An antibody Fv against a Clostridium ATP synthase delta/epsilon chain protein

The surface covered by this antibody fragment had two parts: a largely uncharged patch of strands and short loops, and a pair of helical stretches rich in lysine and arginine, joined by a loop bearing a tryptophan. It belonged to the ATP synthase delta/epsilon chain alpha-helix domain-containing protein from Clostridium, of which the sequence used may be a single domain.

Target sequence: MSSTFKMQIITPEKTAFDGDIQSITVQTGEGYIELMARHESILLKTLPTIAKVILGDGTKAEYFISGGIAKFEGNELKLCVGALETKEDIDLGRAKEAKDRAEKRLKESNWNEKRAQAALQRSILRIRLKEQ

Starting Fv: VH: EVQLVESGGGLIQPGGSLRLSCAASGLWVFLNYMSWVRQAPGKGLEWVSVIDTDGDTNYADSVKGRFTISRDNSKNTLYLQMNSLRAEDTAVYYCARDKDEGDSWGQGTLVTVSS VL: DIQMTQSPSSLSASVGDRVTITCQASQDISDVLNWYQQKPGKAPKLLIYDADHLETGVPSRFSGSGSGTDFTFTISSLQPEDIATYYCQQDFRLPLTFGQGTRLEIK

Structure prediction before any mutation:
Amino acid sequence: MSSTFKMQIITPEKTAFDGDIQSITVQTGEGYIELMARHESILLKTLPTIAKVILGDGTKAEYFISGGIAKFEGNELKLCVGALETKEDIDLGRAKEAKDRAEKRLKESNWNEKRAQAALQRSILRIRLKEQ
Amino acid sequence: EVQLVESGGGLIQPGGSLRLSCAASGLWVFLNYMSWVRQAPGKGLEWVSVIDTDGDTNYADSVKGRFTISRDNSKNTLYLQMNSLRAEDTAVYYCARDKDEGDSWGQGTLVTVSS
Amino acid sequence: DIQMTQSPSSLSASVGDRVTITCQASQDISDVLNWYQQKPGKAPKLLIYDADHLETGVPSRFSGSGSGTDFTFTISSLQPEDIATYYCQQDFRLPLTFGQGTRLEIK
């Protein structure tokens, strides 16, 4: 039996998740990190990923999250991200178009190569979640 | 819905300083490429500055060394600190999000630099 | 710096006319070109990105074409609400640069 903690995932438009969970795995600049009950206080930047969540009842959920900031404090997690998307939320056609555009921009050596790399990563993750 | 609201414009003498603010809702400033674009009265558009998601900044040559773009993530607000203002800096200043995440512009704030 | 030159500087046309505005870049910018509409007293609004992609919510009478250095913006049937100044803008290299604008009026 695993302990739980409260998680809120906040997008600019709404609180997209609010509930008790057992764990969440997110990606950081130093790799993946699993946050669990009673984790030490931490503030970190998260990268786009398919976040793996073990819900309070032990069932597993997966979400595409864009980048953001995670704050764990007082046995509560607040995650501020640009987007949270389920498989149902993803439009595969748009994700493939975004991938093609990002790949083209990377070949052109324009000033915005970092943005194109980030857009490519997001599109690949959306496609992966949608097609699994 | 995205809203960008600029403030802080006004009348200032040459050599003075102003700080412009752009309050955002419907987007996180720190997750977007954010720009300032200005338009002198009766003239065309001129790009001024950009800040990327890593916080790296770039400036037009006409403002480099005098203007500083920044943000405050806790307030979800973009700033433009304008020092050593000149008459040619007179313009409406727009805050804008880069088109990759969807086009968004504020309605602008007027800066008048007059002796 | 990449110079963006629009033609014409101003244009007068009747409702229903086909309107064409051109934009020339001083060097190759691939298709990394945007078209903005600015109505009097308002902020610019993106109509077209990547030279020929229509932004969401923009009427289909607007279109764009071109690659490299020569670009064209077209309104297939001019409407009264299309009174505006139109700007091309390259996003290929810093500094980002705009054309000088084309002021469109109704006869």

All the structures and binding outcomes described here came from calculation, and none was measured. Numbering is sequential along each chain and follows no antibody scheme. Binder residues are marked heavy or light, and all others are the target's. Each variant was built on, and compared with, the parent sequence, meaning the best design up to that point.

Variant 1. Light D31L left predicted binding about the same. In CDR-L1, the aspartate had formed a salt bridge with target K104 while lying close to the like charge of E108. The leucine made no lasting contact. Elsewhere, light D91 switched its salt bridge from R115 to R105, and heavy D56 lost its bridge to K114. Removing an attraction and a repulsion together may have roughly balanced out, and the parent sequence was kept.

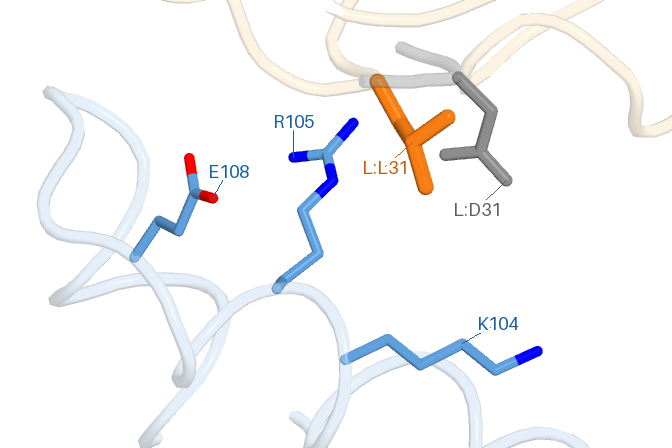
Light D31L, with the old side chain in gray, the new one in orange, and target K104, R105 and E108 in blue. Dashes in these pictures mark polar contacts in a single prediction; the text counts only contacts that most of the models share.

Variant 2. Light L94D was strongly disfavored by the calculation. The CDR-L3 leucine had rested against target W111, the loop tryptophan, whereas the aspartate only grazed N112. Heavy Y33 also lost its contact with W111, and light D91 its backbone hydrogen bond to that residue. A carboxylate is costly to strip of water and offers little nonpolar surface, so it probably made a poor wall for the pocket around the tryptophan. The substitution was dropped.

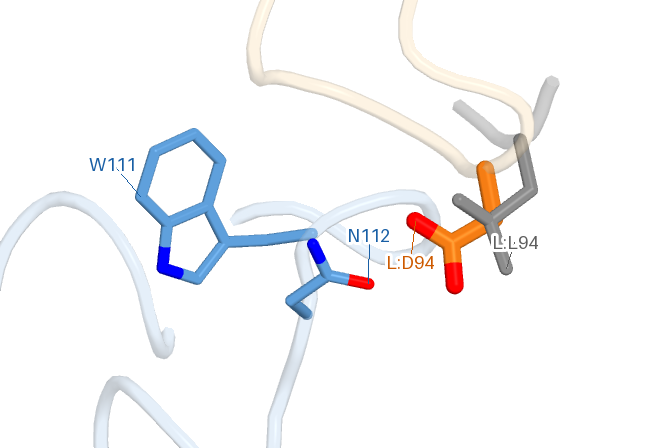
Light L94D beside target W111 and N112.

Variant 3. Heavy L27I with light S30A was predicted to diminish binding. At heavy 27, in CDR-H1, leucine and isoleucine alike merely brushed target P12. In CDR-L1, the serine's hydrogen bond to E108 gave way to simple packing by alanine. Losing a hydroxyl beside a carboxylate was a plausible cost, but the substitutions were not tested separately, and neither was kept.

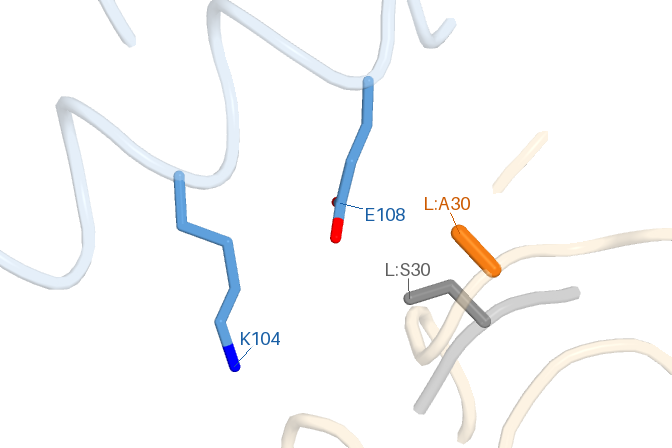
Light S30A near target K104 and E108.

Variant 4. For light L96K, the predicted effect was roughly neutral. Like the leucine before it, this CDR-L3 lysine lay against target W111, presumably through its methylene groups. It brought a positive charge near R115, while a similar repulsion between heavy K99 and target R101 disappeared. The preserved packing may explain why the charge was tolerated. The parent sequence stayed as it was.

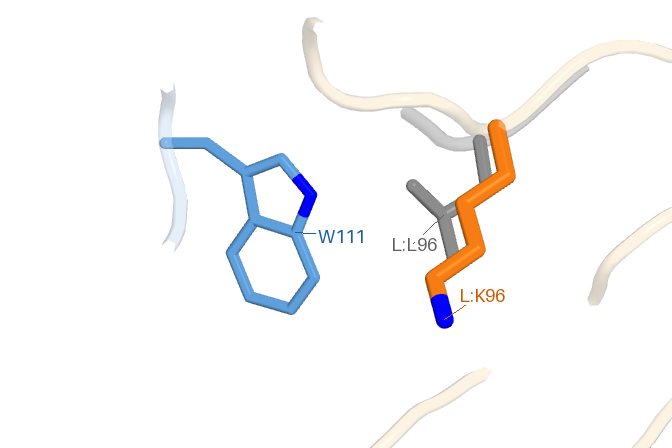
Light L96K with target W111.

Variant 5. Heavy N58Y with light V32Y was predicted to improve binding. The CDR-H2 asparagine had had no stable partner, and its replacement reached target W111. In CDR-L1, the valine had only skimmed E108, whereas light Y32 lay against R105, E108, N110 and N112 and hydrogen-bonded to R105, E108 and N110. Tyrosine suits such a polar surface because it combines a broad ring with a hydroxyl. Meanwhile, heavy E101 moved its salt bridge from R122 to R115, and light D91 lost its hydrogen bonding to W111. Either tyrosine could have contributed to the gain, and both entered the parent sequence.

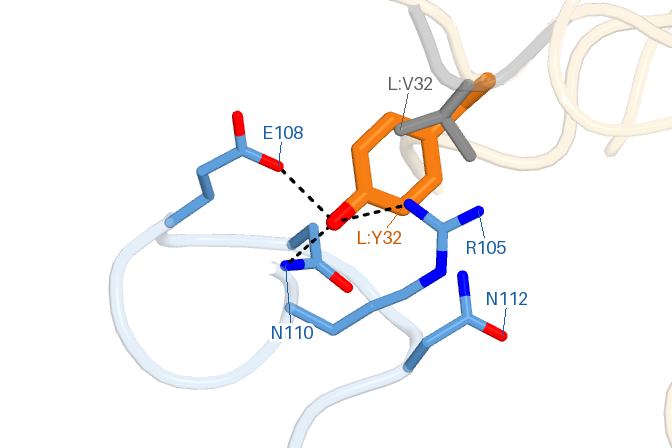
Light V32Y among target R105, E108, N110 and N112.

Variant 6. Light F92H was predicted to impair binding. This CDR-L3 position kept its main-chain hydrogen bond with target W111, but the histidine did not reproduce the phenylalanine's packing against N110. Light Y32 also lost its hydrogen bond to N110, and heavy V50 its contact with W111. New interactions, from heavy Y33 to N112 and heavy D100 to R105, apparently did not make up for a looser fit around the loop. The phenylalanine stayed.

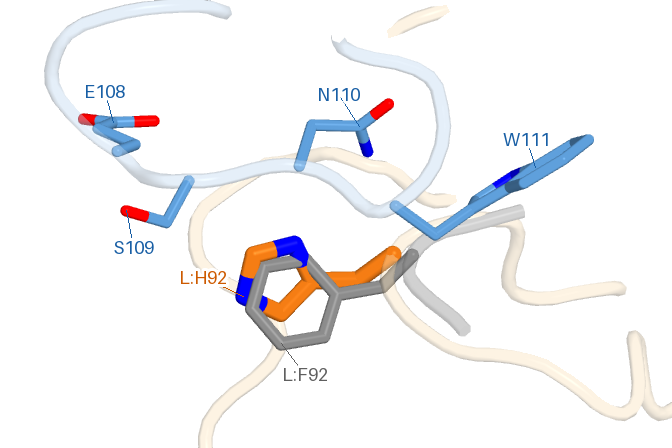
Light F92H alongside target E108, S109, N110 and W111.

Variant 7. The predicted effect of heavy W28V with light L94Q was strongly negative. In the parent sequence, the CDR-H1 tryptophan covered target I10, T11, P12 and C80 and hydrogen-bonded to the backbone of V81, while light L94 leaned on W111. The variant could not be placed reliably on the target, so its contacts were unknown. Valine lacks both the reach and the ring NH of tryptophan, and glutamine is more polar than leucine, so either change could have been costly. Both were discarded.

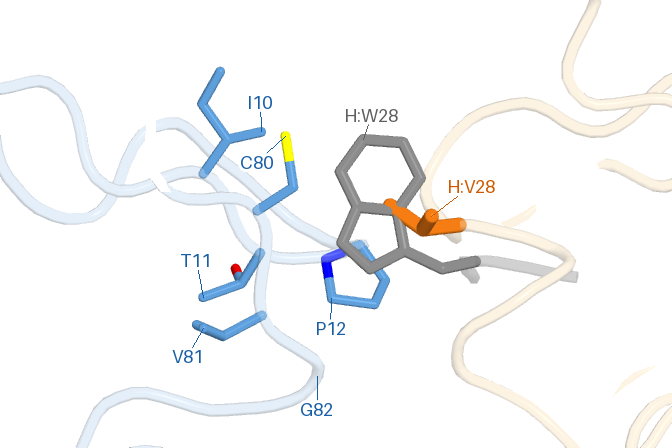
Heavy W28V with target I10, T11, P12, C80, V81 and G82.

Variant 8. The calculation disfavored heavy G26Y combined with heavy Y58F. The CDR-H1 glycine had been in marginal contact with target P12 and E13, and the tyrosine settled against P12. In CDR-H2, phenylalanine failed to hold the contact that heavy Y58 had made with W111, although light D91 and light L96 regained contacts there. The cost might have come from losing glycine's backbone freedom or the hydroxyl at heavy 58, but the contacts did not settle which. Neither substitution was retained.

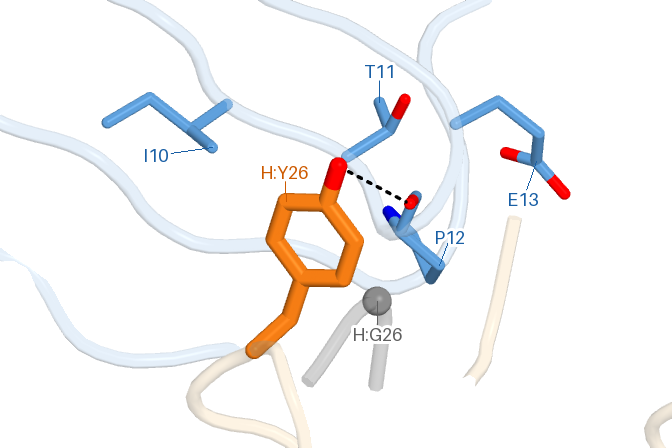
Heavy G26Y near target I10, T11, P12 and E13, with the old binder superimposed on the new pose.

Variant 9. Heavy E101D made no appreciable difference to predicted binding. The shorter acid in CDR-H3 still formed a salt bridge with target R115, suggesting that charge mattered more than reach. Contacts around W111 were reshuffled, with light L96 gaining one and heavy Y58 losing one, and the backbone hydrogen bond from light D91 moved from N112 to W111. The parent sequence kept its glutamate.

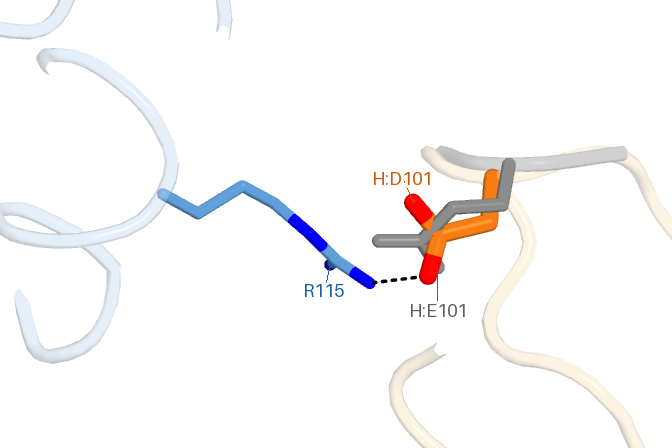
Heavy E101D next to target R115.

Variant 10. Light R93S was predicted to boost binding. The CDR-L3 arginine had hydrogen-bonded to the backbone of target S109, while the serine made only glancing contact with W111, so the contacts did not explain the gain. One possibility was that removing a long, flexible, positive side chain eased the approach to an already basic surface. The serine was carried forward.

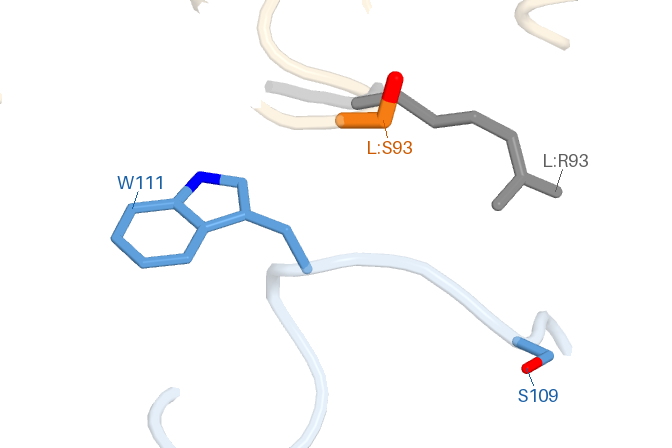
Light R93S with target S109 and W111.

Variant 11. Heavy W28L with heavy F30M was predicted to impair binding severely. The leucine scarcely reached target P12, C80 and V81, giving up the tryptophan's broad packing and its hydrogen bond. The methionine kept the phenylalanine's contact with I69 but not with G68. Heavy L31 also lost V81, heavy D54 its bridge to K45, and heavy Y58 its contact with W111. The strand patch, where glycines leave backbone exposed, seemed to suit flat aromatic rings better than aliphatic chains, although the share of each substitution was unknown. The pair was rejected.

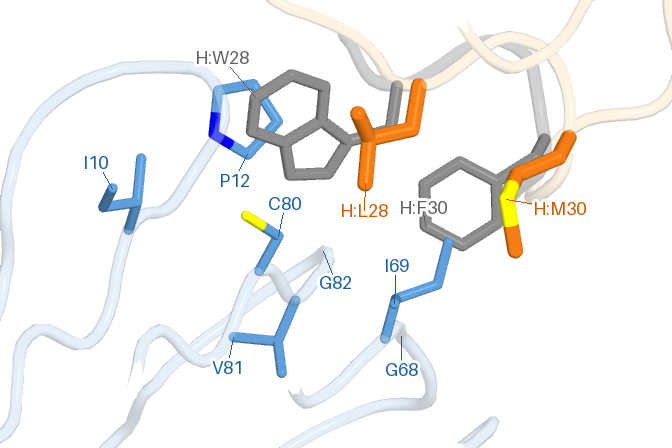
Heavy W28L and heavy F30M over target I10, P12, G68, I69, C80, V81 and G82.

Variant 12. Light Y32L was heavily disfavored by the calculation. The tyrosine had spanned target R105, E108, N110 and N112, with hydrogen bonds to E108 and N110, and the leucine retained only packing against N110. Among other shifts, heavy Y58 left W111 and heavy E101 returned from R115 to R122. As a lone substitution, this showed that the tyrosine mattered in its own right, probably because a nonpolar side chain could not supply its combination of ring and hydroxyl. It remained in the parent sequence.

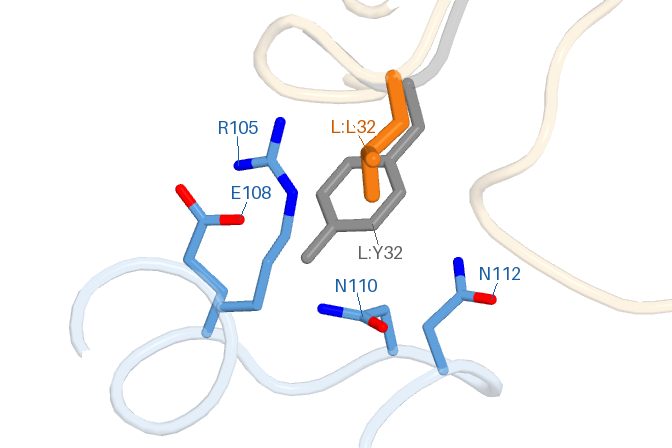
Light Y32L facing target R105, E108, N110 and N112.

Variant 13. Heavy G26T with light S30A had a large negative predicted effect. The threonine lost even the glycine's faint contact with target P12 and E13, and the alanine gave up the serine's hydrogen bond to E108. The binder shifted on the target: heavy L27 met I69, but heavy W28 lost I10 and its hydrogen bond to V81, and heavy F30 lost G68. Heavy K99 also came near the like charge of R115. A branched residue in place of glycine may have distorted CDR-H1, though light S30A had also been part of disfavored variant 3. Neither was adopted.

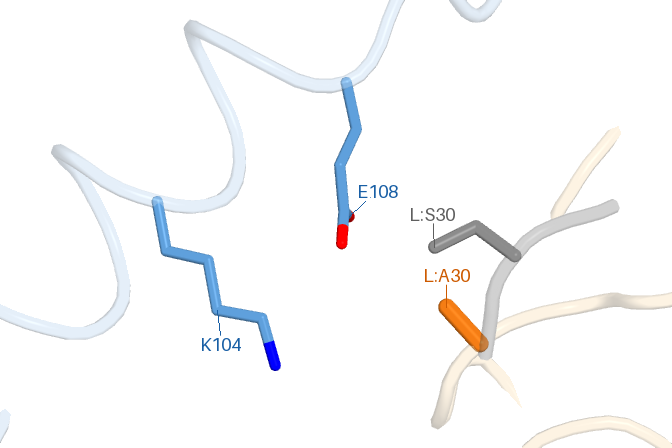
Light S30A beside target K104 and E108.

Variant 14. Heavy D56Q with heavy D98V was predicted to diminish binding. The aspartates, in CDR-H2 and CDR-H3, had formed salt bridges with target K114 and R115 respectively. The glutamine found no steady partner, and the valine lay against W111. Heavy D100 and heavy E101 picked up bridges to R122, while heavy L31 and heavy Y58 lost packing contacts. Removing acids opposite a basic helix was a likely cost, though it could not be assigned to either one. The parent sequence was unchanged.

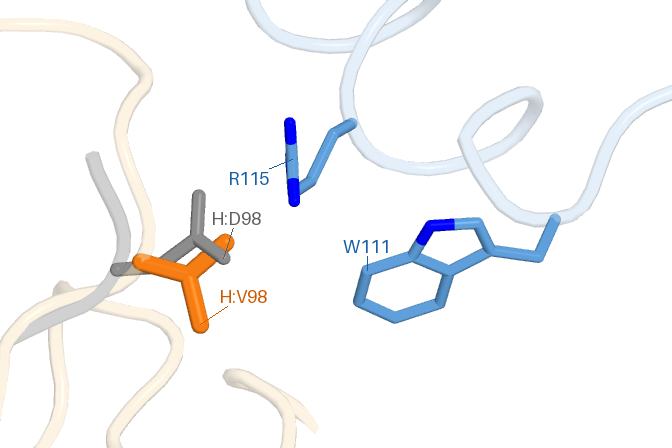
Heavy D98V with target W111 and R115.

Variant 15. Light D91Y with light F92H was favored by the calculation. In CDR-L3, the tyrosine kept the aspartate's backbone hydrogen bond to target N112 and added a hydrogen bond to R105. The histidine preserved both the main-chain bond with W111 and, this time, the packing against N110. Light D31 also no longer sat close to E108. Since light F92H alone had been disfavored in an earlier parent sequence, the tyrosine probably drove the gain or helped the histidine fit, but it was never tested alone. Both were carried forward.

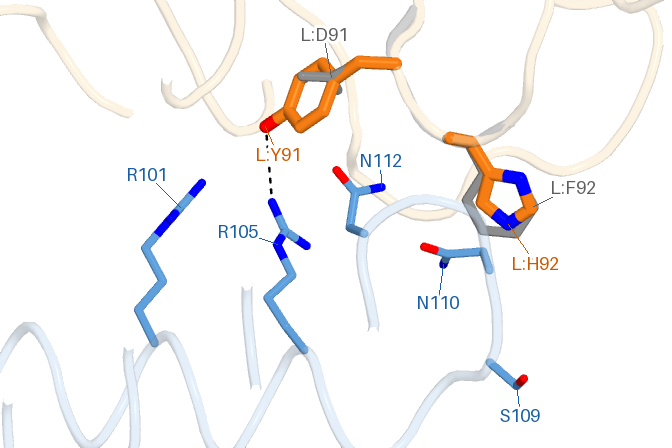
Light D91Y and light F92H among target R101, R105, S109, N110 and N112.

Variant 16. Heavy K99D with light Y32S was predicted to diminish binding sharply. The CDR-H3 lysine had made no stable contact, and the aspartate only approached the edge of target R115. The serine was left just brushing R105, E108 and N110, without the tyrosine's packing or hydrogen bonds, and light D31 again lay near the like charge of E108. Given variant 12, losing the tyrosine was the likelier cause, as a hydroxyl on so short a side chain could not span the same distance. Heavy K99D may also have contributed, and neither was kept.

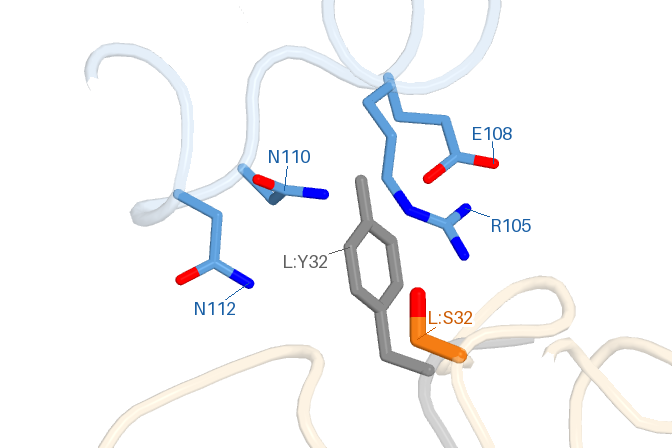
Light Y32S opposite target R105, E108, N110 and N112.

The best design overall was variant 15, carrying heavy N58Y and light V32Y, D91Y, F92H and R93S. It was predicted to bind far better than the starting Fv, and its interface was modelled with confidence.

Final Fv: VH: EVQLVESGGGLIQPGGSLRLSCAASGLWVFLNYMSWVRQAPGKGLEWVSVIDTDGDTYYADSVKGRFTISRDNSKNTLYLQMNSLRAEDTAVYYCARDKDEGDSWGQGTLVTVSS VL: DIQMTQSPSSLSASVGDRVTITCQASQDISDYLNWYQQKPGKAPKLLIYDADHLETGVPSRFSGSGSGTDFTFTISSLQPEDIATYYCQQYHSLPLTFGQGTRLEIK

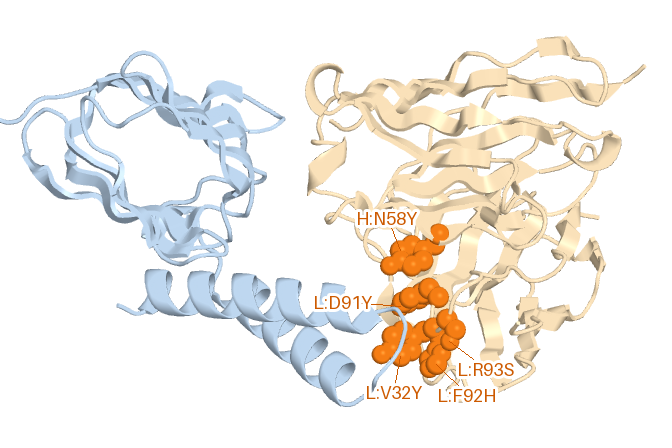
The whole final complex, with the target in pale blue, the binder in pale orange, and side chains that differ from the start as orange spheres.

On the target's strand patch, the predictions favored large aromatic side chains: heavy W28, which also hydrogen-bonded to the backbone of V81, and heavy F30, supported by heavy L31. Around target W111 they favored an aromatic and aliphatic enclosure, formed by heavy Y33, heavy V50, heavy Y58 and light L94. Along the polar stretch from R105 to N112, the clearest preference was for tyrosine at light 32. Light Y91 and light H92 were favored as a pair, and serine was preferred to arginine at light 93. The basic helices were met by acids, with heavy D52 and heavy D54 at K114, and heavy D100, light D31 and light D50 across R101, K104 and R105.

The calculations argued most directly against an acid at light 94, against trading the ring at light 32 for a smaller side chain, and against histidine at light 92 on its own. With less certainty, because the evidence came from paired substitutions, they also argued against shrinking heavy W28 or heavy F30, replacing heavy G26, removing the hydroxyl of light S30, or neutralizing heavy D56 and heavy D98 together.